# Minibinder mutations at a site on DNA-binding protein HU

A loop arginine stands out in this site on DNA-binding protein HU from Bacteroidales, offering a long, positively charged side chain beside a short strand. The rest of the site is mostly helical. The binder is an 89-residue minibinder.

Target sequence: MRKADIVDYLTSNTSLSRSQAITAIDSVFEAIEKSLCKDESVYIRGFATIKVCTTKERKARNISKGTTVIIPAQRTVKLVVSKQLKAKMNS

Starting binder sequence: GHYSEADIEKLADRLLDAMSAFDNAILAGKSKKEIADRFQEILKVANEINIKLSDKQAERAIEIAEEKAKKSGRPIGAALEFAKILLLP

Here is the predicted structure of the unmutated complex.
Amino acid sequence: MRKADIVDYLTSNTSLSRSQAITAIDSVFEAIEKSLCKDESVYIRGFATIKVCTTKERKARNISKGTTVIIPAQRTVKLVVSKQLKAKMNS
Amino acid sequence: GHYSEADIEKLADRLLDAMSAFDNAILAGKSKKEIADRFQEILKVANEINIKLSDKQAERAIEIAEEKAKKSGRPIGAALEFAKILLLP
């Protein structure tokens, strides 16, 4: 499934023109990005949570050089699948 | 349980306001940035509903918002599709 398929769904289920539907979808993803950048998870009932997480700082070896590298803590995102979706997938 | 019909109606009113603002911004040809800001308000309300309300209560909140939009003539068609995705399993 591609973004164009989602646009087609929206034009089929609303009165939006194709131009308006593209703008709406692009704006939705921009809003999701803004929320995640503010450490605000996105909850999609029955489907998943797009959860903001932070990795821990850790040390790793550069085997080729024999040196230690510091990998800093980083903000990241995890997709946490809902129980309802897992059940549907395994039914 | 935790939330009365009045509490559900308050969330539905906030959802309606956010949805109508999103659709109005699209119809008015506002910038993508402004339309995204309106969707962030939908996300805030939807997140609160998803955290606080049961499946039946979330469905009820959408029903109330939809009924009020029809009575007032407020446009919510595009936002309603996204709200259903966020709130209905």

All structures and outcomes here are computed, with each verdict resting on a model's score for the predicted interface and not on an experiment.

In the starting model, binder helix 2 runs along the target helix bearing S27, V28 and A31, then meets target Y43 and the loop arginine, R45. Binder helix 1 covers target Q20 and A24, and helix 4 reaches target Y9, L10 and L16. Every mutation is made in the binder and judged against the current lead, initially the starting design.

## Trial 1: Positions 36, 82 and 85

The combination A36->S, F82->V and I85->V underperforms badly in silico. In the lead, binder A36 fits against target S27, E30 and A31, F82 covers target L10 and V28, and I85 only grazes target I44 and R45. The variant has no reliably modelled binding mode. Lost nonpolar surface is a plausible cause, but no single mutation can be blamed.

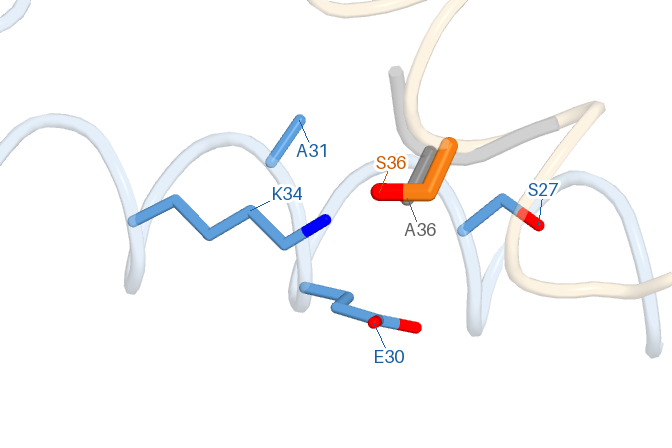
A36->S beside target S27, E30, A31 and K34, with the old side chain gray, the new one orange and target residues blue. In every panel, a dashed line is a polar contact in that particular model; some don't hold up in repeat predictions, and the text doesn't count them.

## Trial 2: Positions 39 and 40

With F39->V and Q40->S, the design is far inferior by the score. Binder F39 rests on target V28 and A31, while Q40 lies against target A31 and K34 and hydrogen-bonds to S35. The model cannot place the variant with confidence, perhaps because these shorter helix 2 side chains no longer reach the target helix.

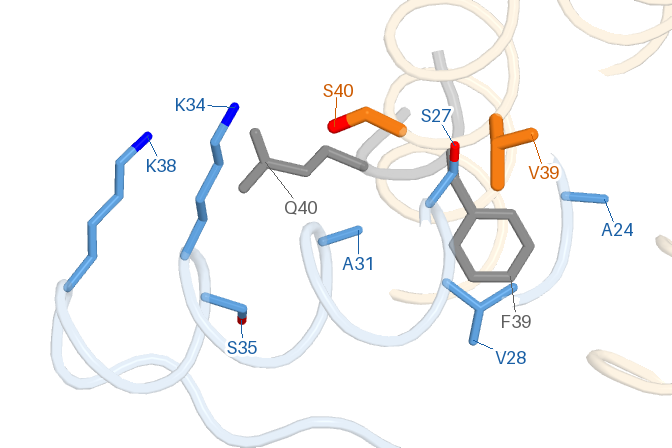
F39->V and Q40->S near target V28, A31, K34 and S35.

## Trial 3: Positions 37, 39 and 55

Together, D37->R, F39->Y and D55->N underperform in silico. Binder Y39 keeps the contacts with target V28 and A31, but R37 gives up the salt bridge to target K34, and N55 reduces the salt bridge with target R45 to a hydrogen bond. Binder Q40 and N50 also lose contacts, while F22 gains one. Removing acidic partners from basic target residues probably contributes to the decline.

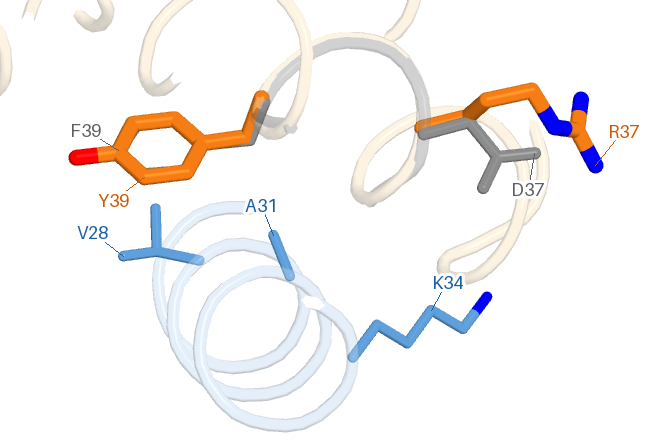
F39->Y and D37->R with target V28, A31 and K34.

## Trial 4: Position 86

L86->V alone proves far inferior by the score. Binder L86, in helix 4, forms a backbone-to-backbone hydrogen bond with target R45, and the variant yields no dependable complex. Valine has the same backbone groups, so that contact does not explain the result. Leucine's particular shape may help hold the end of the helix in position.

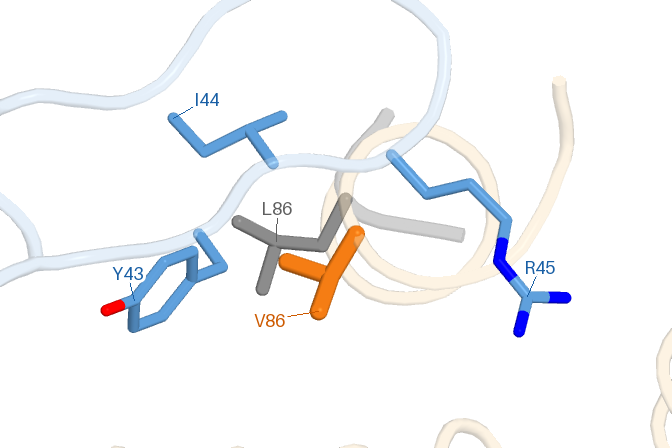
L86->V next to target Y43, I44 and R45.

## Trial 5: Positions 50 and 78

Pairing N50->R with A78->I underperforms by a wide margin in silico. Binder N50 nestles against target Y43 and R45, hydrogen-bonding to the backbone of the former and to the latter, while A78 touches target L16. The variant's placement is uncertain. An arginine could repel target R45, and an isoleucine could crowd target L16, but the effects are not separated.

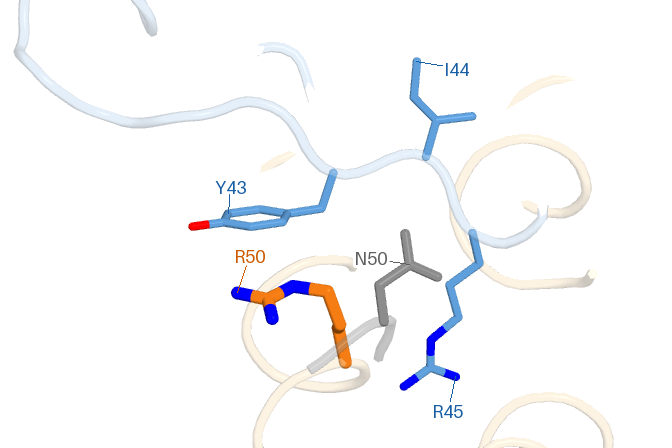
N50->R beside target Y43, I44 and R45.

## Trial 6: Positions 36, 43 and 82

A design carrying A36->R, L43->F and F82->M is greatly inferior by the score. Binder A36 and L43 flank target A31, with L43 also meeting target I32, and F82 sits on target L10 and V28. No credible docking emerges. The larger side chains may overfill the space between the helices, although the loss of the ring at binder position 82 could also matter.

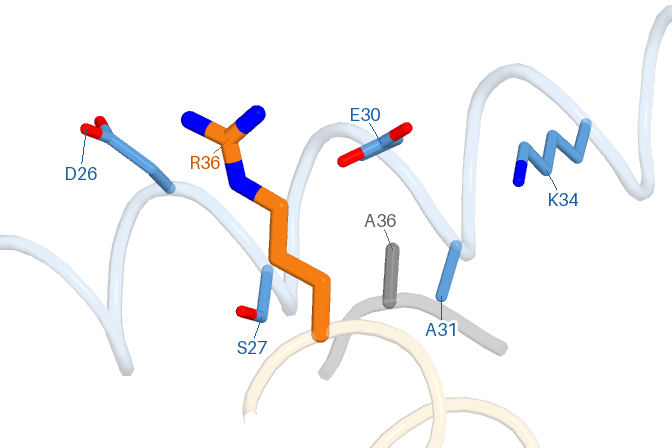
A36->R with target S27, E30, A31 and K34.

## Trial 7: Position 47

The single mutation N47->Y underperforms in silico. Binder N47, in helix 2, hydrogen-bonds to the backbone of target S41 and Y43. Tyrosine still leans on target Y43 but makes neither bond, and binder N50 loses its own hold on that residue. Binder Q40 also stops bonding to target S35. The exposed strand backbone appears better served by a compact amide than by a ring.

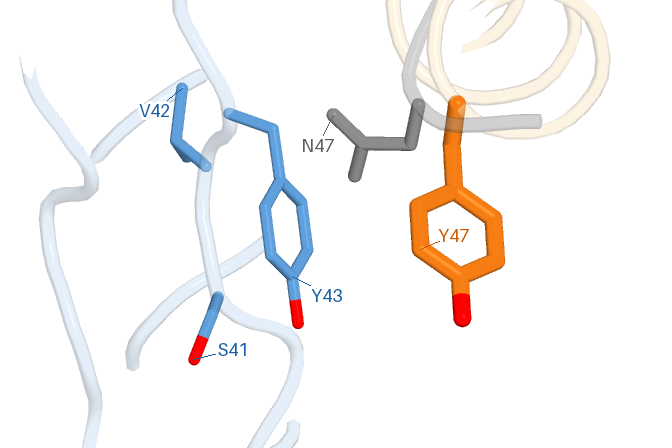
N47->Y alongside target S41, V42 and Y43.

## Trial 8: Positions 35, 51 and 81

Combining I35->A, I51->E and E81->I outperforms the starting design in silico, and all three mutations carry forward. Binder I81 trades a hydrogen bond to target Y9 for nonpolar contact with Y9 and continues to touch L10. Binder A35 only brushes target S27, and E51 has no persistent contact where isoleucine met target Y43.

Elsewhere, binder I26 gains target L16 and T23, and K32 forms a salt bridge with target E30. The K32–S27 and Q40–S35 hydrogen bonds and the A78–L16 contact (binder residue first) disappear. A better nonpolar match on helix 4 or closer seating of helix 1 could account for the gain, but no mutation is isolated.

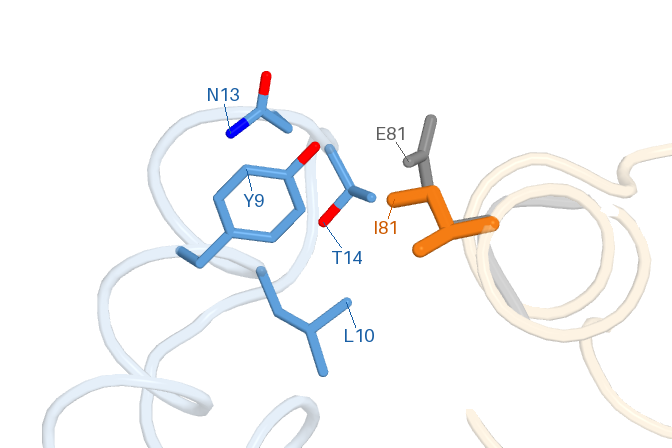
E81->I near target Y9, L10, N13 and T14.

## Trial 9: Position 35

A35->E is far inferior to the new lead by the score. The glutamate skims target T23, A24 and S27, none of which offers a complementary charge. Binder I26 loses target T23, and binder K33 comes close to the similarly charged target K34. A longer, charged side chain seems to disturb how the helices seat here.

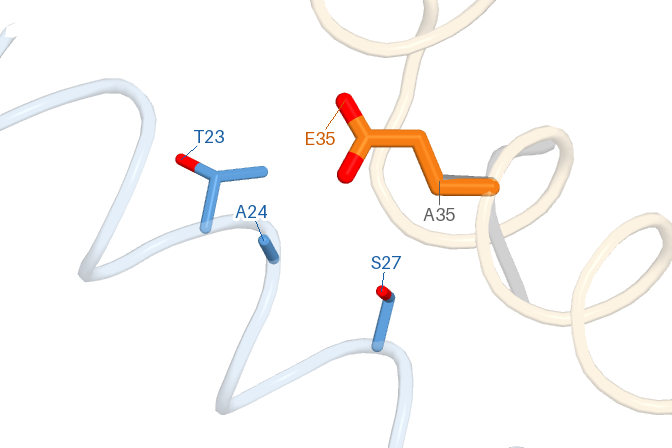
A35->E facing target T23, A24 and S27.

## Trial 10: Position 53

L53->Y outperforms the current lead in silico and is retained. This binder loop residue makes a backbone hydrogen bond to target R45 both before and after. The gains lie elsewhere: binder F22 reaches target S27, K32 recovers its backbone hydrogen bond to S27, and N47 bonds to the backbone of target Y43. The benefit is presumably indirect, perhaps through the loop's conformation.

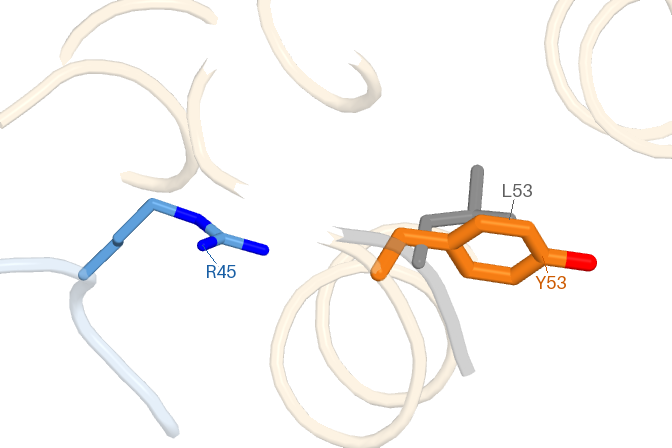
L53->Y beside target R45.

## Trial 11: Positions 22 and 86

F22->M with L86->Y underperforms severely in silico. In the lead, binder F22 covers target A24 and S27, and L86 pairs its backbone with that of target R45. The modelled complex becomes unreliable. Given trial 4, replacing the leucine may be enough to cause this, so the effect of the methionine remains unknown.

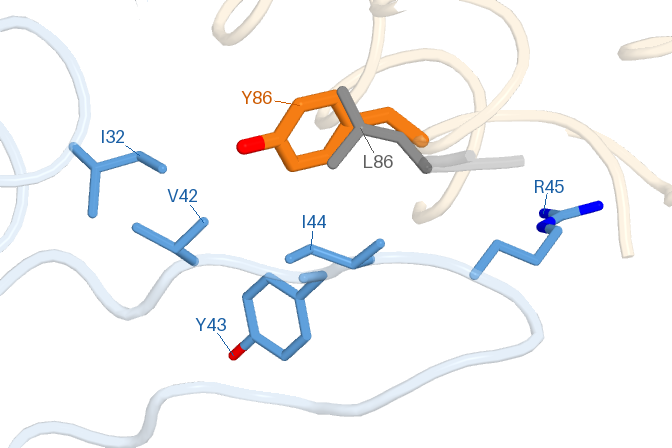
L86->Y among target I32, V42, Y43, I44 and R45.

## Trial 12: Positions 26 and 82

The score rates I26->V plus F82->Y as far inferior. Binder I26 spans target L16, Q20, T23 and A24, and F82 lies on target L10 and V28. The variant finds no convincing position on the target. Valine may underfill its patch, or tyrosine may push a hydroxyl into a nonpolar one. Every replacement of binder F82 has fared poorly, though always alongside other mutations.

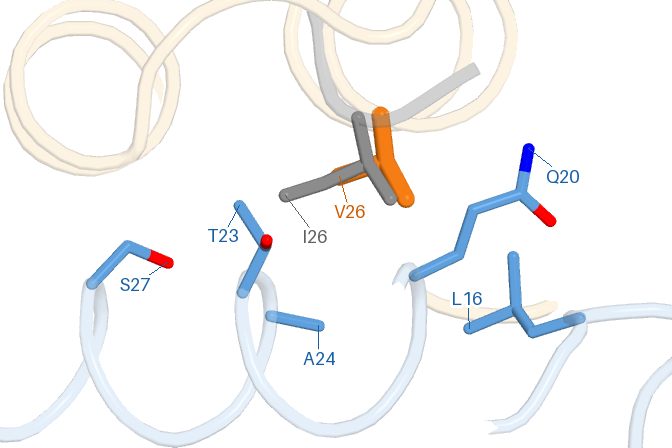
I26->V with target L16, Q20, T23 and A24.

## Trial 13: Positions 32, 35 and 53

K32->T, together with the reversions A35->I and Y53->L, is inferior by the score. Binder T32 stays on target D26 and S27 but loses the salt bridge to E30. Binder I35 presses on target S27 again, and L53 keeps the backbone bond to target R45. Binder F22, I26 and N47 lose contacts with target S27, T23 and S41, respectively. Undoing the gain of trial 10 probably accounts for part of the drop.

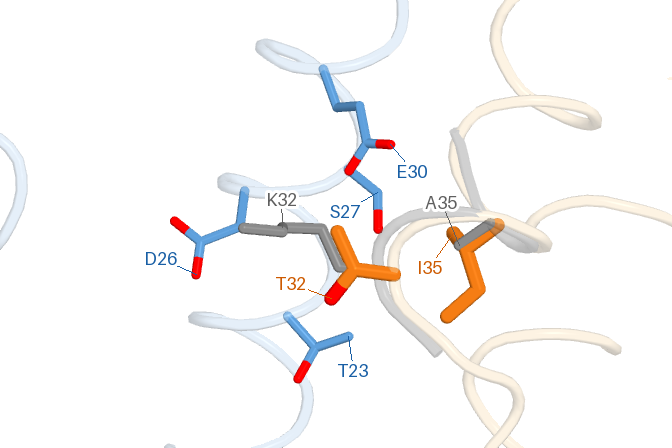
K32->T and A35->I near target T23, D26, S27 and E30.

## Trial 14: Positions 32 and 51

With K32->Q and E51->I, the design is superior by the score and becomes the current lead. Binder Q32 keeps the contacts with target D26 and S27 and replaces the salt bridge to E30 with a hydrogen bond. Binder E51, which in the preceding lead touches and hydrogen-bonds to target Y43, returns to an isoleucine that simply rests on it. Binder P89 regains target R45. Either mutation could be responsible, but the interface evidently tolerates losing both charges.

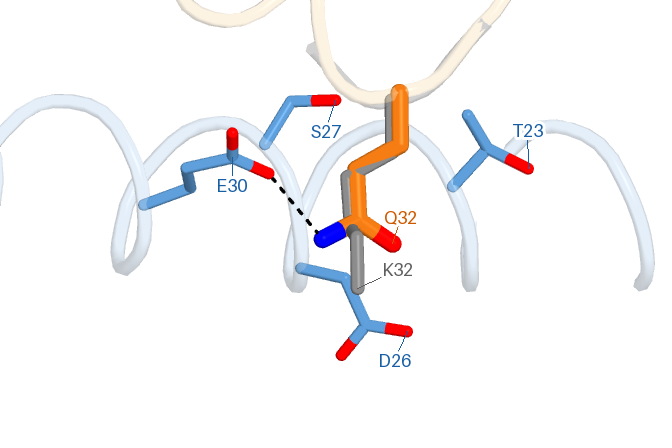
K32->Q with target T23, D26, S27 and E30.

## Trial 15: Positions 32, 33 and 81

Q32->T, K33->G and I81->V leave the design comparable by the score, and the lead stands. Binder T32 loses the hydrogen bond to target E30, while V81 still meets target Y9 and L10. Binder G33 makes a backbone hydrogen bond to target K34, which the lysine only grazed, and Q40 bonds again to target S35. These changes may be individually minor or may offset each other.

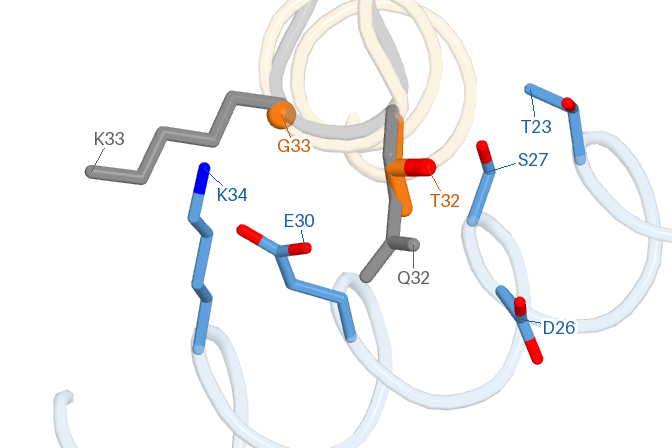
Q32->T and K33->G near target D26, S27, E30 and K34.

## Trial 16: Positions 32, 35 and 53

The set Q32->P, A35->I and Y53->F underperforms in silico. Binder P32 keeps only the backbone hydrogen bond to target S27, giving up D26 and E30, while F53 preserves the backbone bond to target R45. As in trial 13, binder I35 bears on target S27 and I26 loses target T23. That pattern suggests bulk at position 35 holds helix 1 away, though the proline may also carry a cost.

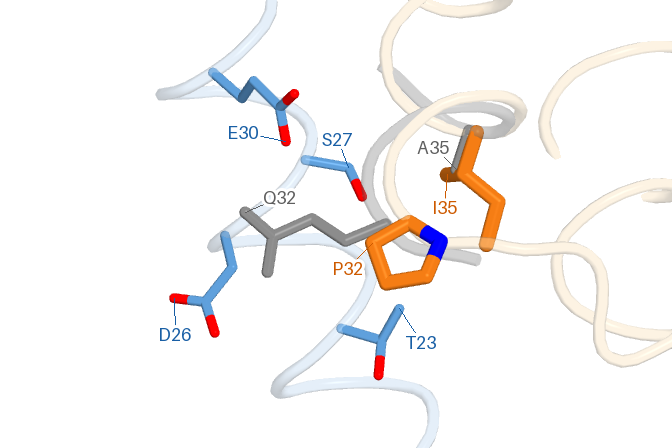
Q32->P and A35->I beside target T23, D26, S27 and E30.

## Trial 17: Positions 33 and 53

K33->G with Y53->F performs on a par with the lead in silico and is not adopted. Binder G33, like the lysine, makes only glancing contact with target E30 and K34. Binder F53 keeps the backbone bond to target R45, and Q40 regains its bond to target S35. The tyrosine hydroxyl appears dispensable, which points toward the other mutations in trial 16.

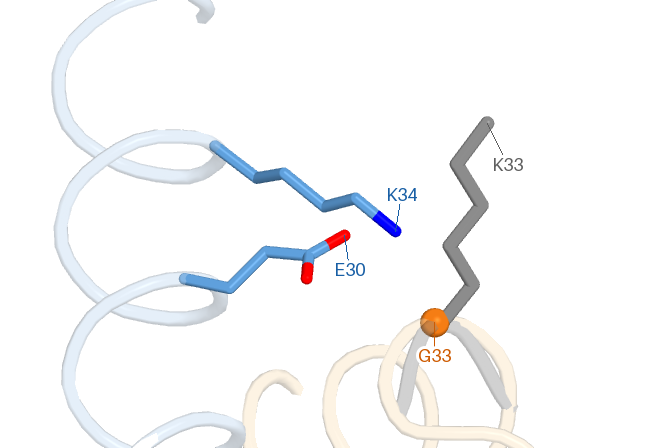
K33->G next to target E30 and K34.

## Trial 18: Positions 27 and 33

L27->E and K33->E give a design roughly equivalent by the score, so the lead is unchanged. Binder L27, in helix 1, just reaches target L16 and Q20, and the glutamate brushes only Q20. Binder E33 forms a salt bridge with target K34 without any net benefit, possibly because water competes for charges at the rim of the interface.

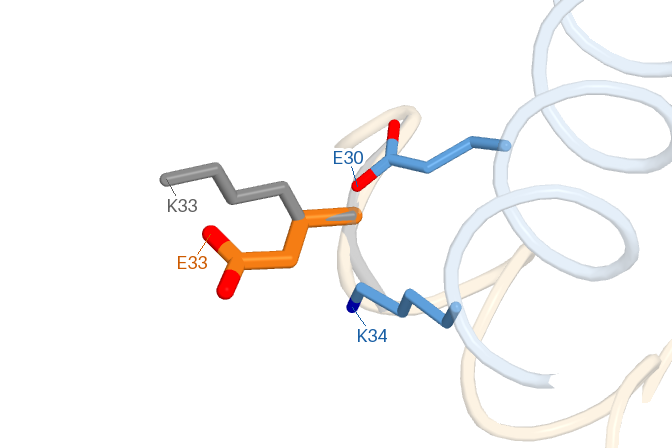
K33->E with target E30 and K34.

## The best design and what the target wants

The overall best is the design from trial 14, which has a confidently predicted interface and far outperforms the start in silico. It carries K32->Q, I35->A, L53->Y and E81->I, with position 51 restored to isoleucine.

Final binder sequence: GHYSEADIEKLADRLLDAMSAFDNAILAGKSQKEAADRFQEILKVANEINIKYSDKQAERAIEIAEEKAKKSGRPIGAALIFAKILLLP

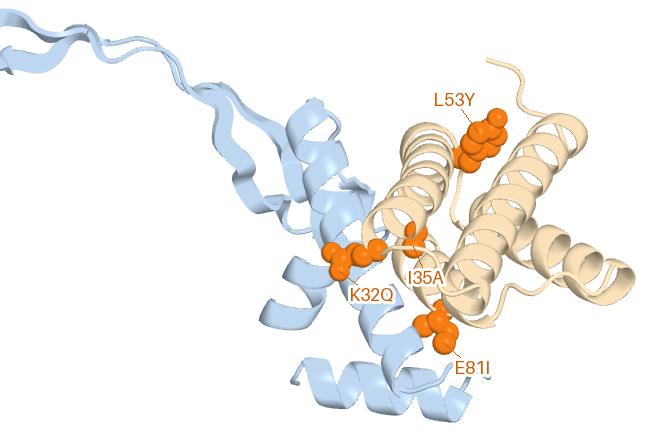
The whole final complex, with the target pale blue, the binder pale orange and side chains that differ from the start shown as orange spheres.

The predictions favor close nonpolar cover of the target helices. Binder F22 and I26 lie over target A24, a small A36 with F39 and L43 surrounds target A31, and I81 and F82 cover target L10, with F82 also reaching V28. Most of this evidence comes from combined mutations, so it supports the group more firmly than any member.

Around target Y43 and R45, the predictions favor hydrogen bonding and complementary charge. Binder N47 and N50 supply amides for the strand backbone, and the backbones of I49, Y53, L86 and L87 bond to R45. Acidic binder residues D55 and D37 pair with target R45 and K34, respectively. Leucine is preferred at binder position 86, an aromatic ring at 53 and, less certainly, alanine at 35. Binder positions 27 and 33 look permissive, and a neutral polar residue suffices at 32.

The clearest things to avoid, each computed as a single mutation, are glutamate at binder position 35, tyrosine at 47 and valine at 86. The combined trials also argue against resizing the side chains buried between the helices, or placing positive charge near target K34 and R45.